Client: A methionine in a loop, just past a helix, sits in the middle of the site I want a nanobody to cover. The target is an antitoxin Xre/MbcA/ParS-like toxin-binding domain-containing protein from Rhodanobacteraceae.

Its sequence is: MRQAVRSSKASDSLRNVSEELRGLDRVRDAAVQRAFSVLEEQHAAIAHLVIQSIGDRQRAARWMCMHQRAFGGRSAYDLLAEGDVDTVCDRLTANMPVPTIASQRDAAY

My starting nanobody is: QLQLVESGGGLVQAGGSMRLSCAASRNIEYLILGWHRQAPGKQRELVAKILGTFTSYADSVKGRFTISRDNTKNTVYLQMNSLKVEDTAVYYCAAAKVFEDDFYWGQGTQVTVSS

Backbone model:
Amino acid sequence: MRQAVRSSKASDSLRNVSEELRGLDRVRDAAVQRAFSVLEEQHAAIAHLVIQSIGDRQRAARWMCMHQRAFGGRSAYDLLAEGDVDTVCDRLTANMPVPTIASQRDAAY
Amino acid sequence: QLQLVESGGGLVQAGGSMRLSCAASRNIEYLILGWHRQAPGKQRELVAKILGTFTSYADSVKGRFTISRDNTKNTVYLQMNSLKVEDTAVYYCAAAKVFEDDFYWGQGTQVTVSS
């Protein structure tokens, strides 16, 4: 007997929600990559540093867009737009230990 | 597994210079590298860190110490100038990755600055 869960309205509705969310994810992912291309054009040295320190371009691009507590809830792009390169680079090096144990895992969330 | 071995420490007069080296057992190109120190009875403190061309220093050593590295030799350096008695400590090399929990210390090298 074929599974006859006739697509209930709830099932179709959740499928539509799932598809919509995946579509928005694709749009966001494309925007994240386009933003990083702008960084590569405008601030090549910074873009190179972020790629090399994080390990790959896609992760670097996502990191640049993250809202981080260390940036007051803003992204690295927000700081660079204000000309604050040093805070972004200092954040990239935050895993270097400080004697206080609490500081090493502060993520943007 | 990354191993770090410090060298170059010893006895030096105040006002003098000394260069510490830290040899890594594998590629350091994409690591955050740093020097820490621990004076007798004190907590270990970060002295300097480097990632790519970005460097950062503790206020107490700015203008006197320079961190650098040679990726072809997997080695990080600390050039210490205008040394003060307060710089007396065991100096430790450290390495970390940006997003990972892996963190590595060397064994330490003693620096003693006499007046």
């Amino acid at each position: 007997m074929r599974q006859a869960v006739r697509s209930s309205k709830a099932s179709d509705s959740l499928r539509n929600v799932s598809e919509e969310l995946r579509g928005l994810d694709r749009v966001r992912d494309a925007a994240v990559q386009r933003a990083f291309s702008v960084l590569e054009e405008q601030h090549a040295a910074i873009a190179h540093l972020v790629i090399q320190s994080i390990g790959d371009r896609q992760r670097a691009a996502r990191w640049m867009c993250m809202h981080q507590r260390a940036f007051g809830g803003r992204s690295a792009y927000d700081l660079l737009a204000e000309g604050d390169v040093d805070t972004v680079c200092d954040r990239l090096t935050a895993n270097m230990p400080v004697p206080t144990i609490a500081s090493q895992r502060d993520a943007a969330y | 597994q990354l191993q770090l071995v410090e060298s170059g420490g010893g006895l030096v007069q105040a006002g003098g210079s000394m260069r510490l080296s830290c040899a890594a057992s594998r590629n350091i190109e994409y690591l955050i590298l740093g020097w820490h120190r621990q004076a007798p009875g004190k907590q270990r403190e970060l002295v300097a860190k480097i990632l790519g061309t970005f460097t950062s220093y503790a206020d107490s050593v700015k203008g006197r110490f320079t961190i650098s590295r040679d990726n072809t030799k997997n080695t990080v350096y600390l050039q210490m100038n205008s040394l003060k008695v307060e710089d007396t400590a065991v100096y430790y090399c450290a390495a970390a990755k940006v997003f990972e929990d892996d963190f590595y210390w060397g064994q330490g090298t003693q620096v003693t600055v006499s007046s």

Consultant: Every structure and binding outcome here comes from prediction, with no measurement behind it. Numbering runs sequentially along each chain, without an antibody scheme. That methionine is target M96, surrounded by binder I32, H36, K49 and A94. The binder's CDR2 loop lies against the helix carrying target D90 and T93, while its CDR3 backbone hydrogen-bonds to target N95.

Client: Would a binder mutant with G to R at position 34 and E to Y at position 100 outcompete the start?

Consultant: No, it is predicted to lose. Binder G34 only grazes target M96, and binder E100 bonds to target N95 through its backbone. The mutant has no reliable pose. Arginine may crowd the methionine, but neither change can be blamed alone.

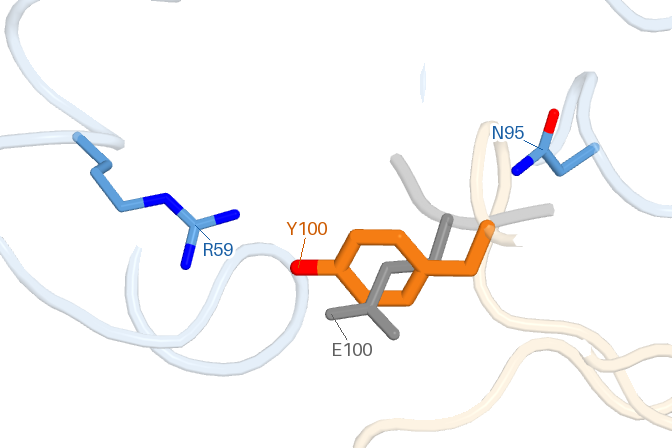
E to Y at position 100, overlaid on the earlier pose, with the old side chain gray, the new one orange and target R59 and N95 blue. The close-ups each come from a single predicted structure, whose polar contacts are dashed; a bond that most other predictions lack is treated as absent in the text.

Client: Might L to I at position 51 be expected to bind more poorly?

Consultant: Yes, poorer binding is expected. Binder L51 nestles among target L49, S53, L92 and T93, and the mutant cannot be placed with confidence. Isoleucine is just as greasy but branches nearer the backbone, so shape probably matters here.

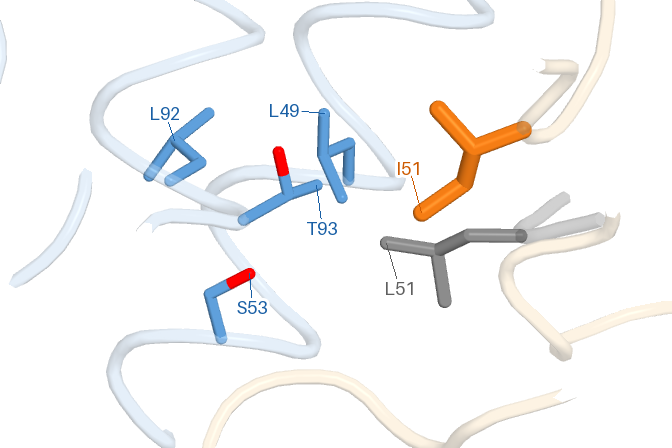
L to I at position 51, with target L49, S53, L92 and T93.

Client: True or false: S to K at position 56 binds about as well as the best design so far?

Consultant: False; it is predicted to bind far better. Serine hardly reaches target D90, whereas lysine forms a salt bridge with it and lies against target V98. The pose shifts too: binder L46 meets target M96 and V98, and binder K49 bonds to the M96 backbone, though hydrogen bonds to target Q52 and P97 go. A long, positive side chain seems to suit this acidic spot. K56 carries forward.

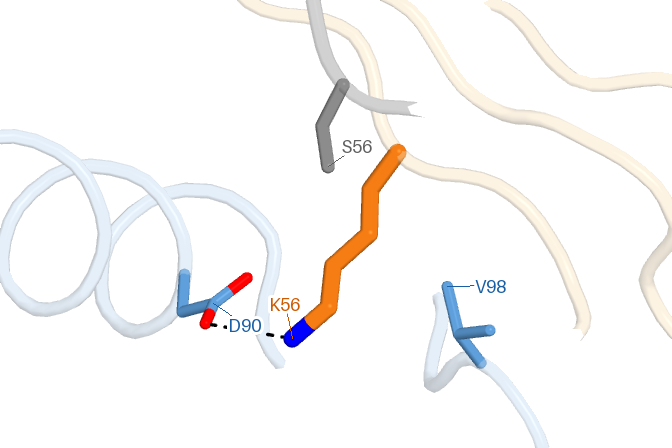
S to K at position 56, with target D90 and V98.

Client: What happens with L to V at position 51 plus A to M at position 58?

Consultant: Predicted binding gets weaker. Valine keeps target L49 and T93 but loses L92, and binder F54 comes off target T93. Methionine rests on target P99, which alanine only brushed. Shortening residue 51 may be the cost, but the changes are not separated.

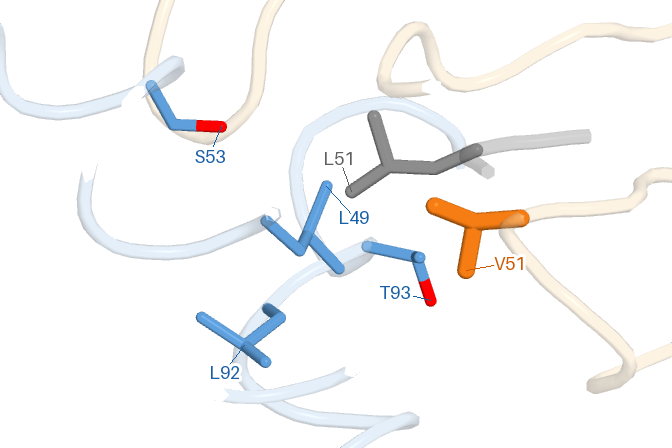
L to V at position 51, with target L49, S53, L92 and T93.

Client: Would ordering G to P at position 52 give me a better binder?

Consultant: No, a far worse one, by prediction. Binder G52 makes only glancing contact with target L49, and no dependable pose emerges for the mutant. Proline restricts the backbone and may prevent a turn that glycine allows in CDR2.

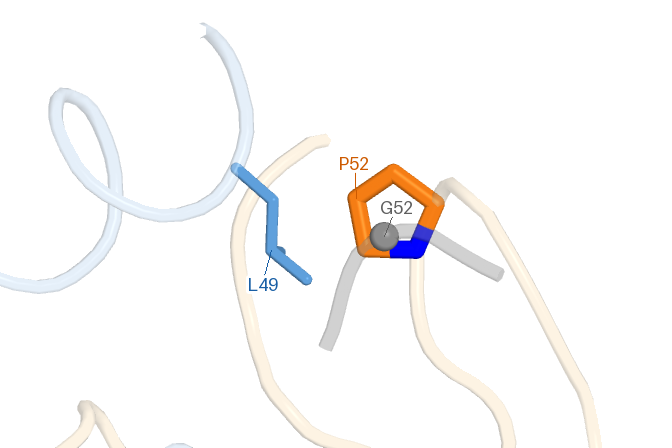
G to P at position 52, with target L49.

Client: Would I to E at position 32 with A to V at position 96 outcompete the best design so far?

Consultant: No, it is expected to lose badly. Binder I32 presses on target T93 and M96, while binder A96 skims target N95 and M96. The mutant's pose is uncertain, but burying a charge or adding bulk beside the methionine could each hurt.

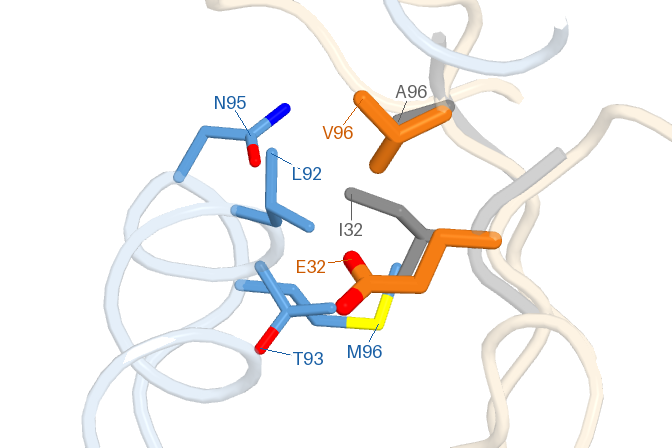
I to E at position 32 and A to V at position 96, overlaid on the earlier pose, with target L92, T93, N95 and M96.

Client: Might F to Y at position 54 weaken binding?

Consultant: No, predicted binding is similar. Both rings lie across target D86, C89, D90 and T93. Tyrosine adds a hydrogen bond to D90, which perhaps only repays the cost of taking its hydroxyl out of water. The change is not kept.

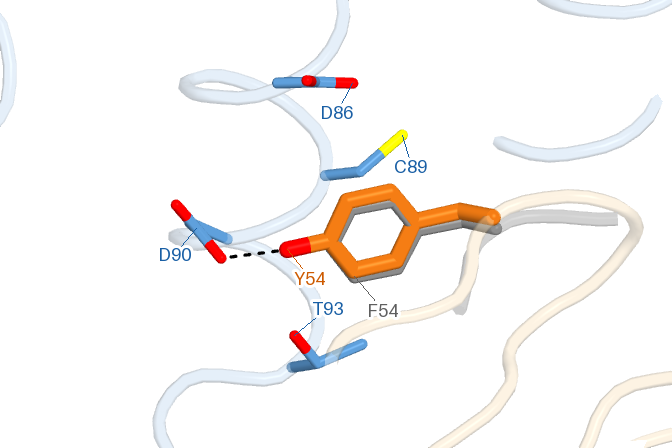
F to Y at position 54, with target D86, C89, D90 and T93.

Client: Suppose I claim that E to D at position 29 with Y to G at position 30 leaves binding about equal. True or false?

Consultant: False; the modelled binding is better, and both changes carry forward. By now binder Y30 hydrogen-bonds to target H48 and leans on Q52, while binder E29 has no steady partner. Their replacements scarcely touch the target, and binder K56 loses its packing against target D90. The contacts do not explain this gain.

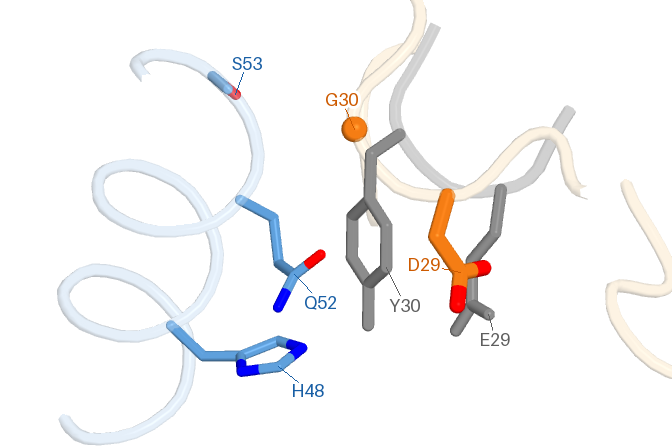
E to D at position 29 and Y to G at position 30, with target H48, Q52 and S53.

Client: What if we go with D to H at position 29 and I to T at position 32?

Consultant: Computed binding gets much weaker. Histidine settles against target Q52, and threonine still meets target T93 and M96. Binder K49 gains a salt bridge to target D90, but CDR3 loses packing on target I54 and N95. A smaller, more polar residue 32 may cover the methionine less well, though histidine could share the blame.

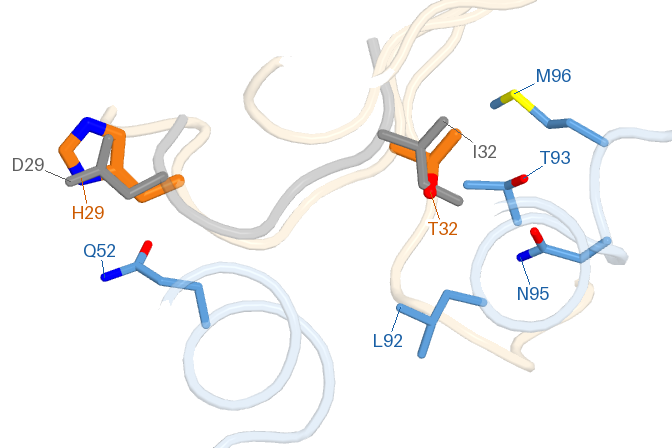
D to H at position 29 and I to T at position 32, with target Q52, T93 and M96.

Client: Would I get a better binder by ordering F to L at position 99?

Consultant: No, a worse one is predicted. Binder F99 spans target I54, W63, R91 and L92, and leucine retains only R91. A new backbone hydrogen bond to target N95 and a salt bridge from binder K56 to target D86 apparently cannot replace the ring's hydrophobic reach.

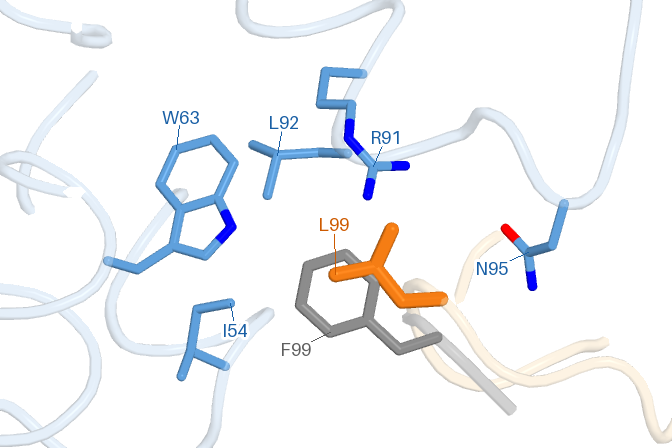
F to L at position 99, with target I54, W63, R91, L92 and N95.

Client: Would F to W at position 54 outcompete the best design so far?

Consultant: Yes, the prediction is that it would. Tryptophan covers the same target residues, D86, C89, D90 and T93, and adds a hydrogen bond to D86, while binder K56 regains its packing on target D90. Since tyrosine's hydrogen bond brought no gain, the broader ring or the different partner may be what counts. W54 carries forward.

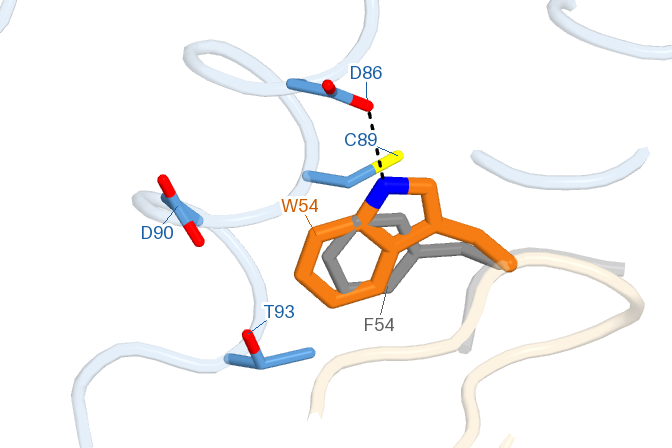
F to W at position 54, with target D86, C89, D90 and T93.

Client: Should I expect poorer binding from G to S at position 34 with A to G at position 58?

Consultant: Yes, much poorer binding is expected. Serine makes fuller contact with target M96, while glycine gives up alanine's hold on target P99. The pose shifts, and binder H36 and L46 both lose M96. Crowding at 34 or lost support at 58 could be responsible.

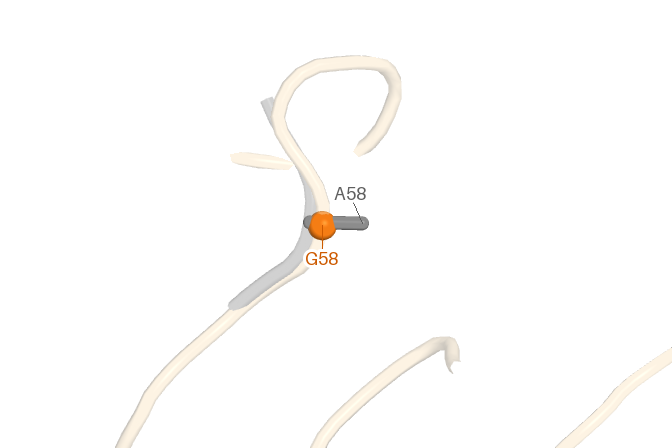
A to G at position 58, with the old binder overlaid on the new pose and no target residue close enough to draw.

Client: True or false: A to I at position 96 binds about as well as the best design so far?

Consultant: False; it is predicted to bind far worse. Isoleucine presses on target M96, which alanine hardly touched, but binder K49, V98 and F103 lose target V98, I54 and N95 respectively. The extra bulk probably props the surfaces apart.

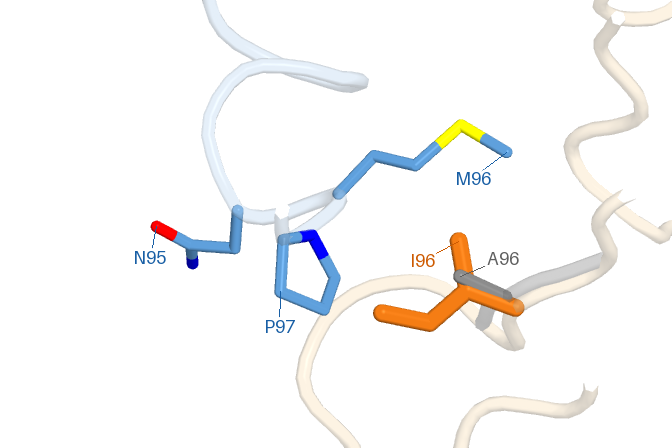
A to I at position 96, with the old binder overlaid on the new pose beside target N95, M96 and P97.

Client: What happens to binding with V to M at position 98 and F to D at position 99?

Consultant: It is predicted to weaken sharply. Binder V98 touches target S53, I54 and L92; methionine keeps only L92, adding a backbone bond to target N95. Aspartate abandons the ring's contacts with target I54, W63 and L92. A charge probably suits that oily patch badly, though both changes may contribute.

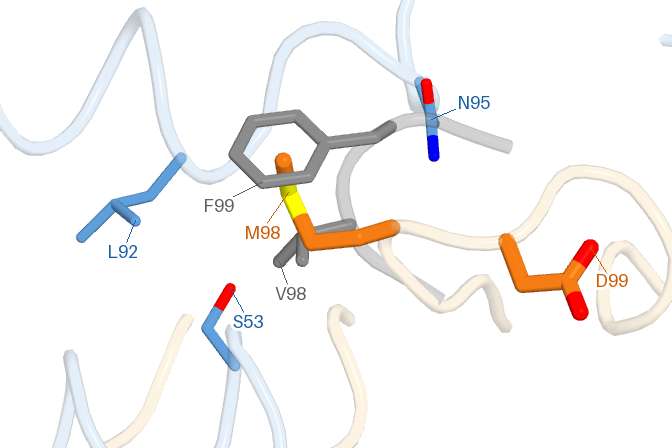
V to M at position 98 and F to D at position 99, with the old binder overlaid on the new pose beside target S53, L92 and N95.

Client: Would ordering I to L at position 32 with Y to F at position 57 get me a better binder?

Consultant: No, the prediction is an equivalent one, so neither is kept. Leucine meets target T93 and M96 as isoleucine does, and either ring at 57 merely brushes target V98. Both swaps seem to preserve the chemistry that matters.

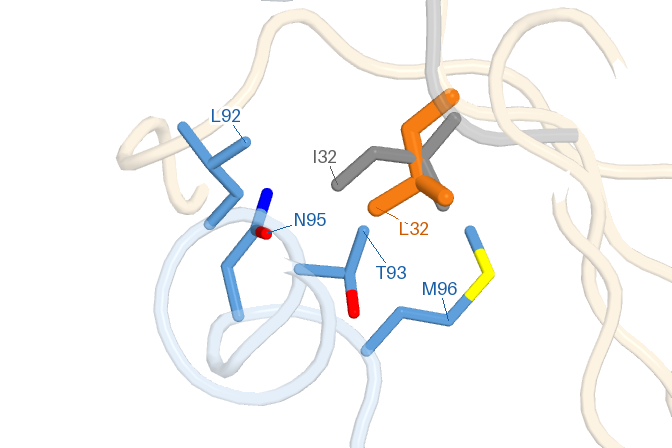
I to L at position 32, with target L92, T93, N95 and M96.

Client: Would F to H at position 99 with E to H at position 100 outcompete the best design so far?

Consultant: No, it is expected to lose by a wide margin. Binder residue 100 keeps its backbone bond to target N95, but binder H99 only skims target I54 and W63, and binder V98 loses I54 too. A smaller, polar ring may be a poor substitute for phenylalanine, although the lost charge at 100 could also matter.

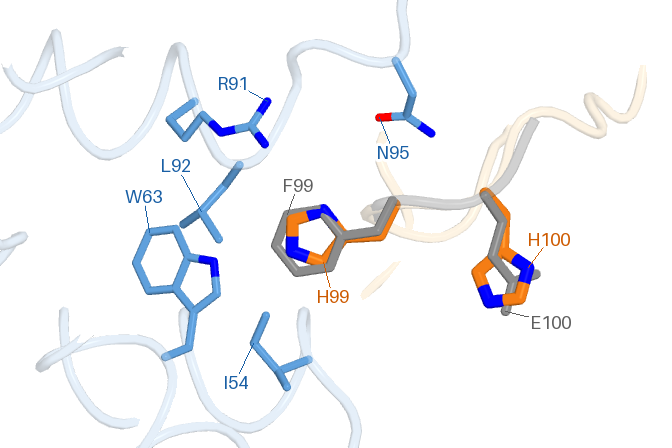
F to H at position 99 and E to H at position 100, with target I54, W63, R91, L92 and N95.

Client: Which design comes out on top?

Consultant: The one combining E to D at position 29, Y to G at position 30, F to W at position 54 and S to K at position 56, predicted to bind far better than the start.

Its sequence is: QLQLVESGGGLVQAGGSMRLSCAASRNIDGLILGWHRQAPGKQRELVAKILGTWTKYADSVKGRFTISRDNTKNTVYLQMNSLKVEDTAVYYCAAAKVFEDDFYWGQGTQVTVSS

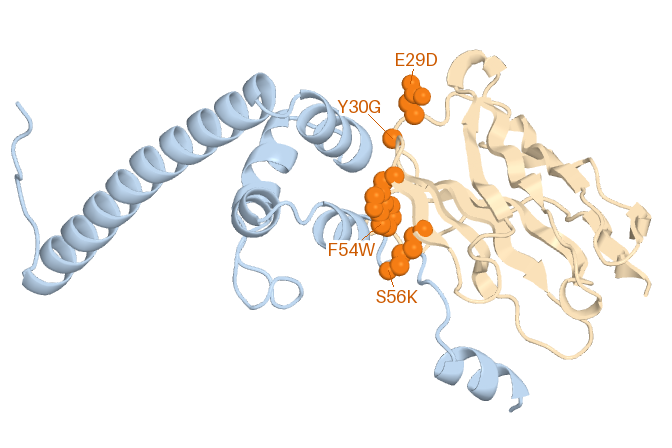
The whole final complex, target pale blue and binder pale orange, with side chains that differ from the start as orange spheres.

Client: So what does this target want from a binder?

Consultant: Along the helix bearing target D86 and D90, the predictions favor lysine at binder position 56 for a salt bridge, and tryptophan at 54 for broad packing and a hydrogen bond. For the hydrophobic surface of target L49, I54, W63 and L92, they favor keeping binder L51 and F99, with V98 alongside.

Around target M96, they favor isoleucine or leucine at binder position 32 and small residues at 96 and probably 34, with binder H36, L46 and K49 closing in and the CDR3 backbone holding target N95. Binder D29 and G30 are favored as a pair, for unclear reasons. The predictions argue against proline at 52, smaller or polar replacements at 99, and extra bulk beside the target's methionine, where one new contact can cost others.